Designing a nanobody against a DUF2493 protein

The site on this target, a DUF2493 domain-containing protein from Coprobacillaceae, poses a mixed chemical problem. A helix, a short loop and neighbouring strands present both hydrophobic side chains and polar groups. A binder has to cover the former while replacing any hydrogen bonds to water that the latter give up.

Target sequence: MAKVVIAGPRNFTNKEFIFSKLLELEILYHDGKDWTEIVEGGAKGVDTIAKQYAEEFSYPLKEFPADWDKYGKSAGPLRNQQMAEYSDVLIAFYNGSRGTSNIIKQAMQHGLTIHIIPIQ

Starting nanobody: QVQLQQSGGGLVQAGGSLRLSCAASGRISDNSIFGWFRQAPGKEREFVGGILLGYDITTYADSVRGRFTISRDDAKATVYLQMNSLKPEDTAVYYCATVRQGVRFTDFEEYAIWGQGTQVTVSS

In silico complex, binder last:
Amino acid sequence: MAKVVIAGPRNFTNKEFIFSKLLELEILYHDGKDWTEIVEGGAKGVDTIAKQYAEEFSYPLKEFPADWDKYGKSAGPLRNQQMAEYSDVLIAFYNGSRGTSNIIKQAMQHGLTIHIIPIQ
Amino acid sequence: QVQLQQSGGGLVQAGGSLRLSCAASGRISDNSIFGWFRQAPGKEREFVGGILLGYDITTYADSVRGRFTISRDDAKATVYLQMNSLKPEDTAVYYCATVRQGVRFTDFEEYAIWGQGTQVTVSS
Repeated sequence: MAKVVIAGPRNFTNKEFIFSKLLELEILYHDGKDWTEIVEGGAKGVDTIAKQYAEEFSYPLKEFPADWDKYGKSAGPLRNQQMAEYSDVLIAFYNGSRGTSNIIKQAMQHGLTIHIIPIQ
Repeated sequence: QVQLQQSGGGLVQAGGSLRLSCAASGRISDNSIFGWFRQAPGKEREFVGGILLGYDITTYADSVRGRFTISRDDAKATVYLQMNSLKPEDTAVYYCATVRQGVRFTDFEEYAIWGQGTQVTVSS
């Protein structure tokens, strides 16, 4: 049973690619039966498509939005730390962006299972 | 199959530095993680730090953060652990290991490919 963070850049919007990779990874988790919750950070791009995936495939969703007004530049990393502390698995669509690098680093520090899917 | 050969280590006074090396006998996939672990007498192996190859993302245990740095030389298929500001409690056998992604990389039980170990002794 696993809470799954799905993360990636704000400017990657290829829904068909993201969905295909998520479906592929579900095979490793008893065809998705082990996924108890999809977790995302409330940003544009991959986070929004992760929310769409949860809706279309009927997964519970937990969103951790960043509070930019309260925490400024620290909001993203603080939100990413919360997701890593809450969750069991990270699926990251990754092209080297700083935000996605941060959640990967947080997931490594918190001992999450990590799947990196390279994108351009 | 890939083998990991360690070198470096030894005796150093507190406050000193050492660099450990972990050389792979062949190419390691860019979606692999190299982990550094250590084991003091009578204790379990504990995670020290790791690097996600291909992306050079590193992380460290709290006890060594800011003092230890992981780097690599892709041409030599070698990963390094630079240990600065060494303390007596850093005394242990240090191991490198590698695993493909998709596991909990801080769990030593997930690793199948291990180096032979290198003694580091820090005297007061």

All structures and changes in binding described here are computed predictions, not measurements. Residues are numbered sequentially along each chain, without an antibody numbering scheme. Each mutant is compared with the parent sequence, meaning the best design so far.

At the start, the binder's CDR2 loop lies against target Tyr94, Ile116 and the helix residues Ile104, Lys105 and Met108. Its CDR3 loop meets target Met108, Gly111 and the strand from Ile114 to Ile116.

1. Q: Does I51V in CDR2 make this nanobody a better binder? A: No, predicted binding is about the same. Binder Ile51 has no steady target contact, and the smaller valine only grazes target Met108, so the interface probably changes little. The parent sequence stays.

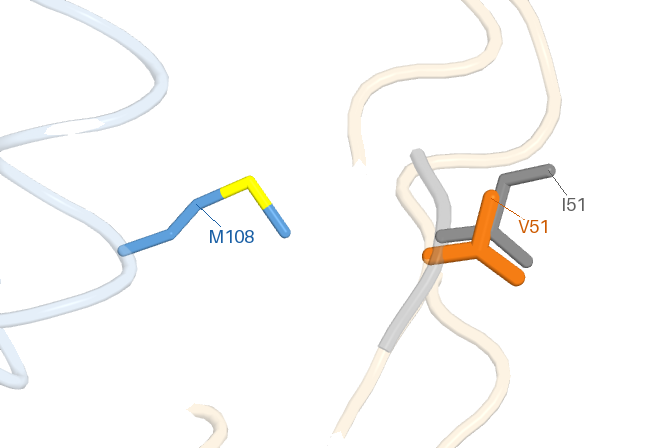
I51V beside target Met108, with the old side chain gray, the new one orange and the target's residues blue. These views use one predicted model apiece and draw its polar contacts as dashes; a bond that most other predictions lack is treated as absent in the text.

2. Q: How do S29T in CDR1 and I51E in CDR2 look for binding? A: Promising: predicted binding improves. Binder position 29 has no lasting contact before or after, and Glu51 gains only a faint one with target Met108. These contacts do not explain the gain, and neither substitution can be credited alone. Both carry forward.

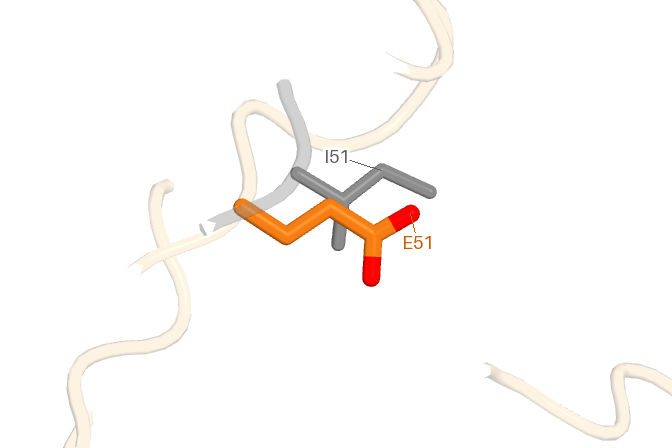
I51E, with no target residue near enough to be drawn.

3. Q: What verdict would you give E51R in CDR2 with G102D, R104Y and F105L in CDR3? A: Unfavourable; predicted binding drops sharply. In the parent sequence, Gly102 shares a backbone hydrogen bond with target Ile114, and Phe105 rests against target Met108 and Gly111. Binder Glu51 brushes target Met108, and Arg104 brushes target Gly111 and Thr113. The mutant cannot be placed reliably on the target, so no single cause is identifiable. None of the four is kept.

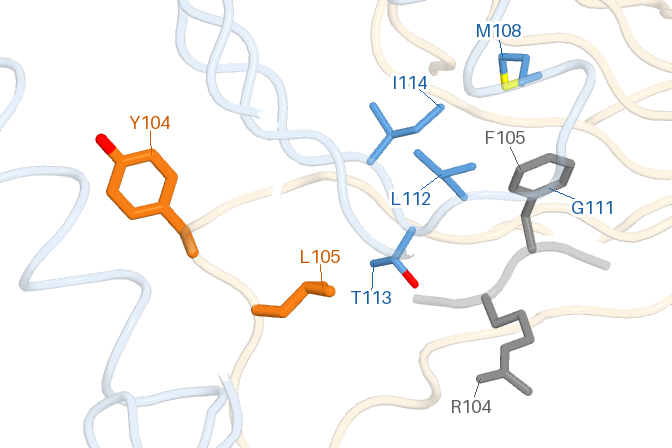
R104Y and F105L overlaid on the parent's pose, with target Met108 and Gly111 through Ile114.

4. Q: Which direction does binding move with G50F in CDR2? A: Steeply downward, by prediction. Binder Gly50 just reaches target Met108, and with phenylalanine no convincing complex emerges. There is probably no room for a ring where glycine has only a hydrogen. Gly50 stays.

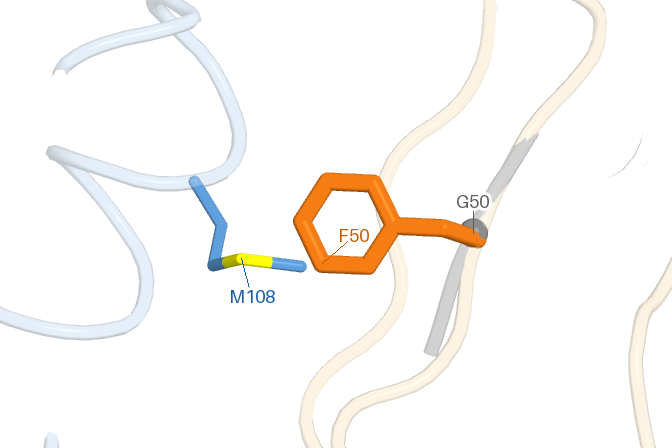
G50F overlaid on the parent's pose, beside target Met108.

5. Q: Does F105V in CDR3 make a better binder? A: Yes, it is predicted to. Binder Phe105 lies against target Met108 and Gly111, whereas valine keeps only Met108. Elsewhere, binder Val103 gains a backbone hydrogen bond with target Ile114, Arg104 settles against target Gly111, and Thr59 hydrogen-bonds to target Gln109. The smaller hydrophobic side chain may let the loop sit closer to the strand. F105V joins the parent sequence.

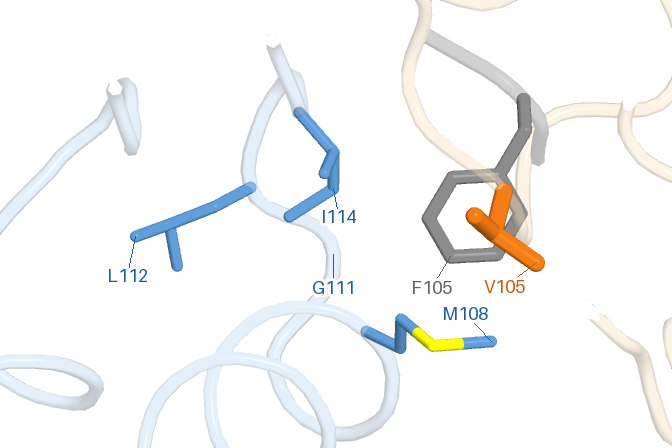
F105V with target Met108, Gly111, Leu112 and Ile114.

6. Q: How do I57W in CDR2 and T106I in CDR3 look for binding? A: Poor; modelled binding deteriorates greatly. Binder Ile57 nestles among target Tyr94, Ile104, Lys105 and Met108, while Thr106 skims target Met108, Gln109 and Gly111. The mutant has no dependable bound position. Tryptophan may be too bulky for isoleucine's niche, though T106I could also contribute. Both are dropped.

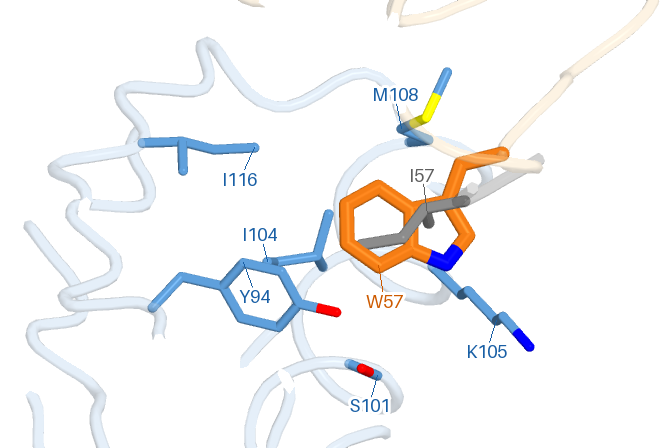
I57W among target Tyr94, Ser101, Ile104, Lys105, Met108 and Ile116.

7. Q: What verdict would you give T106N in CDR3? A: Favourable; computed binding goes up. Of threonine's light contacts with target Met108, Gln109 and Gly111, asparagine retains only the last. In CDR2, the backbone of binder Thr58 regains a hydrogen bond to target Lys105 seen in the starting design. The benefit may therefore be indirect, through how the nanobody sits. T106N is kept.

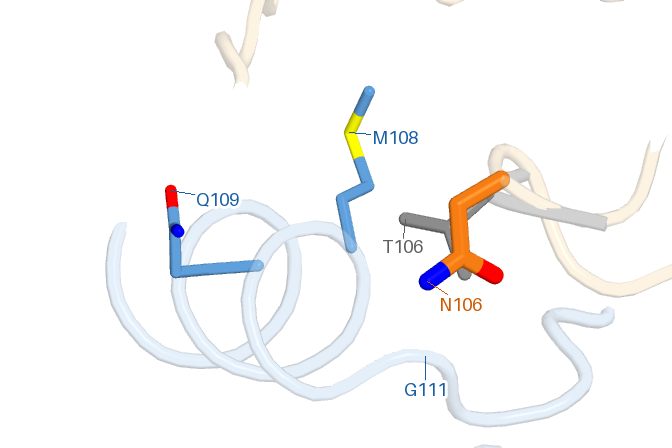
T106N with target Met108, Gln109 and Gly111.

8. Q: Which direction does binding move with V103I in CDR3? A: Far downward, in the prediction. Both valine and isoleucine make the backbone hydrogen bond with target Ile114, so the contacts leave the loss unexplained. Even one added carbon can matter, and binder Val103 stays.

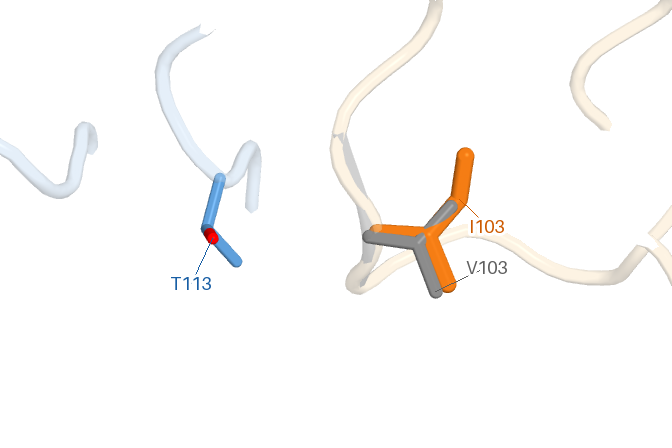
V103I beside target Thr113.

9. Q: Do I57W in CDR2 and G102M in CDR3 make a better binder? A: No, a much worse one is predicted. In the parent sequence, Ile57 contacts target Tyr94, Ser101, Ile104, Lys105 and Met108, and Gly102 bonds to the backbone of target Ile114. The mutant's placement is uncertain. Both substitutions add bulk at contact points, so either could crowd the interface. Neither is kept.

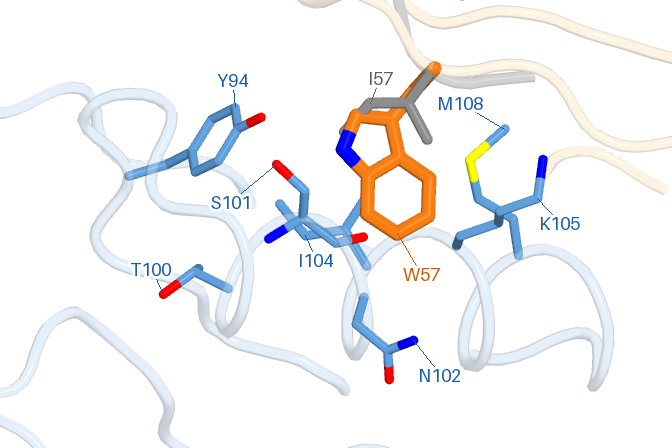
I57W overlaid on the parent's pose, with target residues including Tyr94, Ile104, Lys105 and Met108.

10. Q: How does G102Y in CDR3 look for binding? A: Poor; expected binding falls a long way. Binder Gly102 pairs with the backbone of target Ile114, whereas tyrosine yields no trustworthy complex. This mutant isolates the position, suggesting that the pairing needs glycine's small size or its backbone flexibility. Gly102 stays.

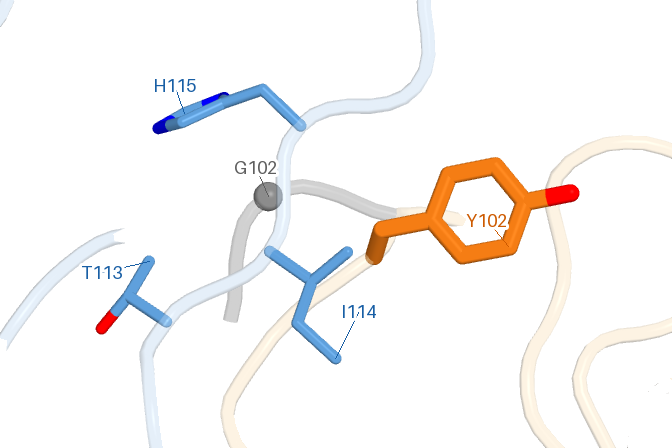
G102Y with target Thr113, Ile114 and His115.

11. Q: What verdict would you give L52F in CDR2? A: Unfavourable; predicted binding goes down. Phenylalanine keeps leucine's contacts with target Met108 and Ile116 and adds Ile114. However, binder Ile57 loses target Ser101 and Met108, and binder Thr58 loses its hydrogen bond to target Lys105. The ring seems to gain its contact by displacing its neighbours. Leu52 is retained.

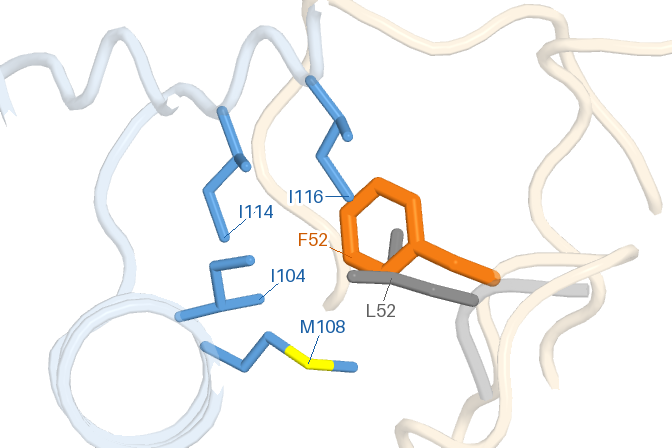
L52F with target Ile104, Met108, Ile114 and Ile116.

12. Q: Which direction does binding move with N31D, S32Y and I33V in CDR1, plus E51I in CDR2? A: Upward, as modelled. The three CDR1 positions have no steady target contact before or after. Restoring binder Ile51 removes a faint contact with target Met108, and binder Ile57 loses target Ser101. The contacts do not account for the gain, which may involve loop shape and cannot be assigned to one substitution. All four carry forward.

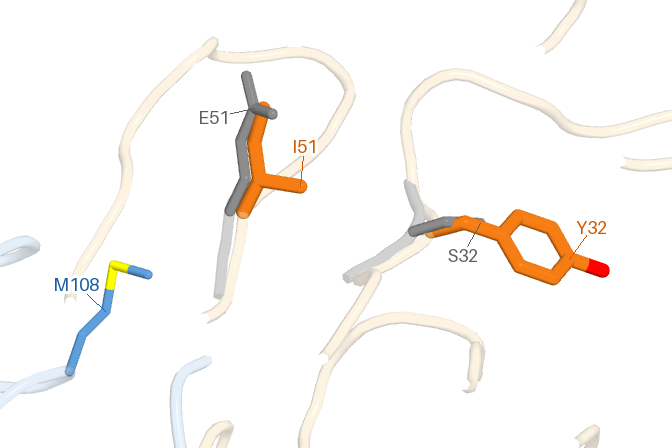
E51I and S32Y, with target Met108.

13. Q: Do G50A and Y55L in CDR2, with R104K and E110D in CDR3, make a better binder? A: No, predicted binding is far weaker. Binder Ala50 grazes target Met108 as glycine does, and position 110 still has no steady contact. Leu55 keeps target Tyr94 but trades Ile116 for Ile104. Binder Lys104 retains only target Gly111, where arginine also covers Leu112 and Thr113. Elsewhere, binder Ile57 exchanges target Tyr94 for Ser101, and Gln101 gains target His115. Lost packing may outweigh the gains, but individual effects are unresolved. The parent sequence stays.

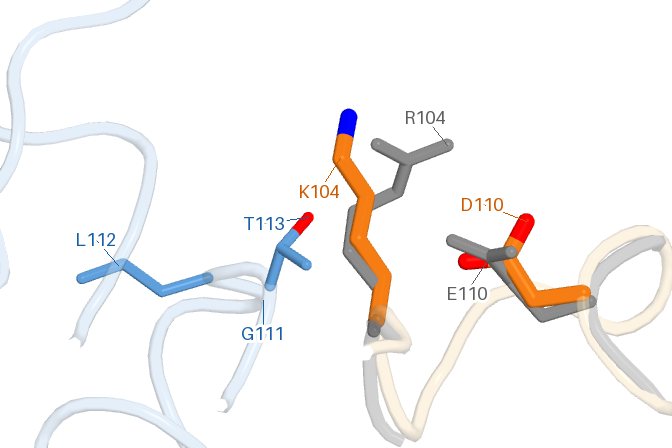
R104K and E110D, with target Gly111, Leu112 and Thr113.

14. Q: How does R104L in CDR3 look for binding? A: Poor; computed binding deteriorates severely. Binder Arg104 lies along target Gly111, Leu112 and Thr113, while the leucine mutant finds no reliable fit. A shorter, branched side chain probably cannot replace arginine's reach and flat, charged tip. Arg104 stays.

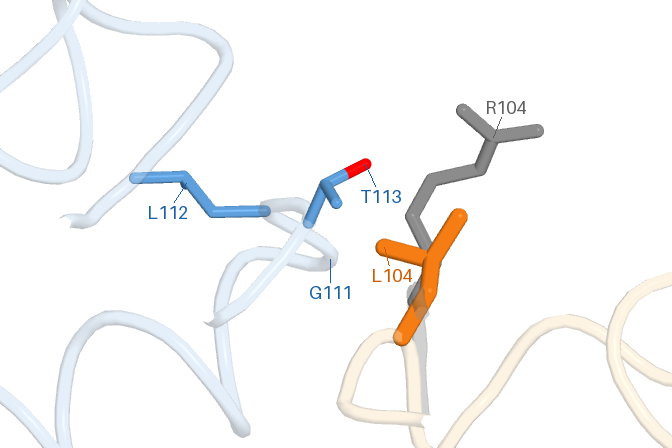
R104L overlaid on the parent's pose, with target Gly111, Leu112 and Thr113.

15. Q: What verdict would you give Q101N and G102T in CDR3? A: Unfavourable; predicted binding falls steeply. Binder Gln101 rests on target Ile116 and hydrogen-bonds to its backbone, but asparagine holds no contact. Thr102 only brushes target Ile114, without glycine's backbone bond. Shorter reach at one position and added bulk at the next may together loosen CDR3 from the strand. Neither is kept.

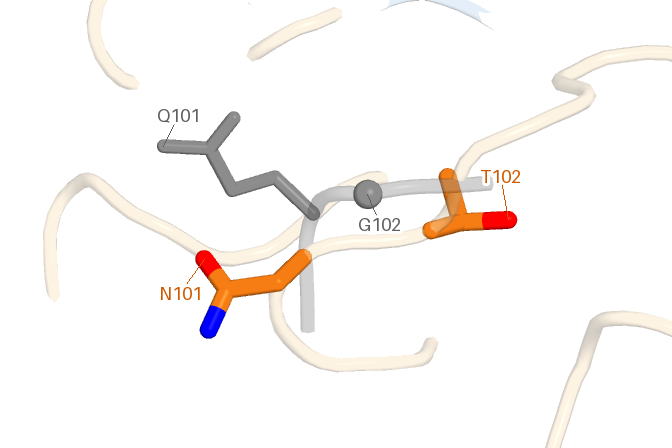
G102T and Q101N, with the parent overlaid on the mutant's pose and no target residue near enough to be drawn.

The best design overall is mutant 12, which is predicted to bind far better than the start and has a confidently modelled interface. It carries S29T, N31D, S32Y, I33V, F105V and T106N, with position 51 back at isoleucine.

Final sequence: QVQLQQSGGGLVQAGGSLRLSCAASGRITDDYVFGWFRQAPGKEREFVGGILLGYDITTYADSVRGRFTISRDDAKATVYLQMNSLKPEDTAVYYCATVRQGVRVNDFEEYAIWGQGTQVTVSS

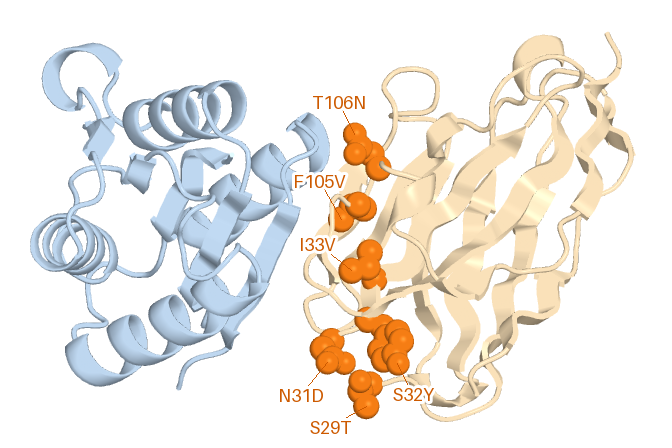
The whole final complex, with the target pale blue, the binder pale orange and side chains that differ from the start as orange spheres.

What does this target want from a binder? Along its strand, the predictions favour hydrogen bonds to the backbone: binder Gly102 and Val103 pair with target Ile114, and Gln101 reaches target Ile116. Beside them, arginine is preferred at binder position 104, spanning target Gly111 to Thr113.

Around target Met108, they favour moderately sized aliphatic side chains, namely binder Leu52, Ile57 and Val105, with polar Asn106 at the edge. The aromatic binder Tyr55 covers target Tyr94 and Ile116. Hydrogen bonds border this patch, from the backbone of binder Thr58 to target Lys105, and from binder Thr59 and framework Arg65 to target Gln109.

The main thing to avoid is extra bulk. Phenylalanine at binder position 50 or 52, tyrosine at 102 and isoleucine at 103 each weaken predicted binding, as does shortening Arg104 to leucine. Tryptophan at 57 is also suspect, although it appears only alongside other substitutions.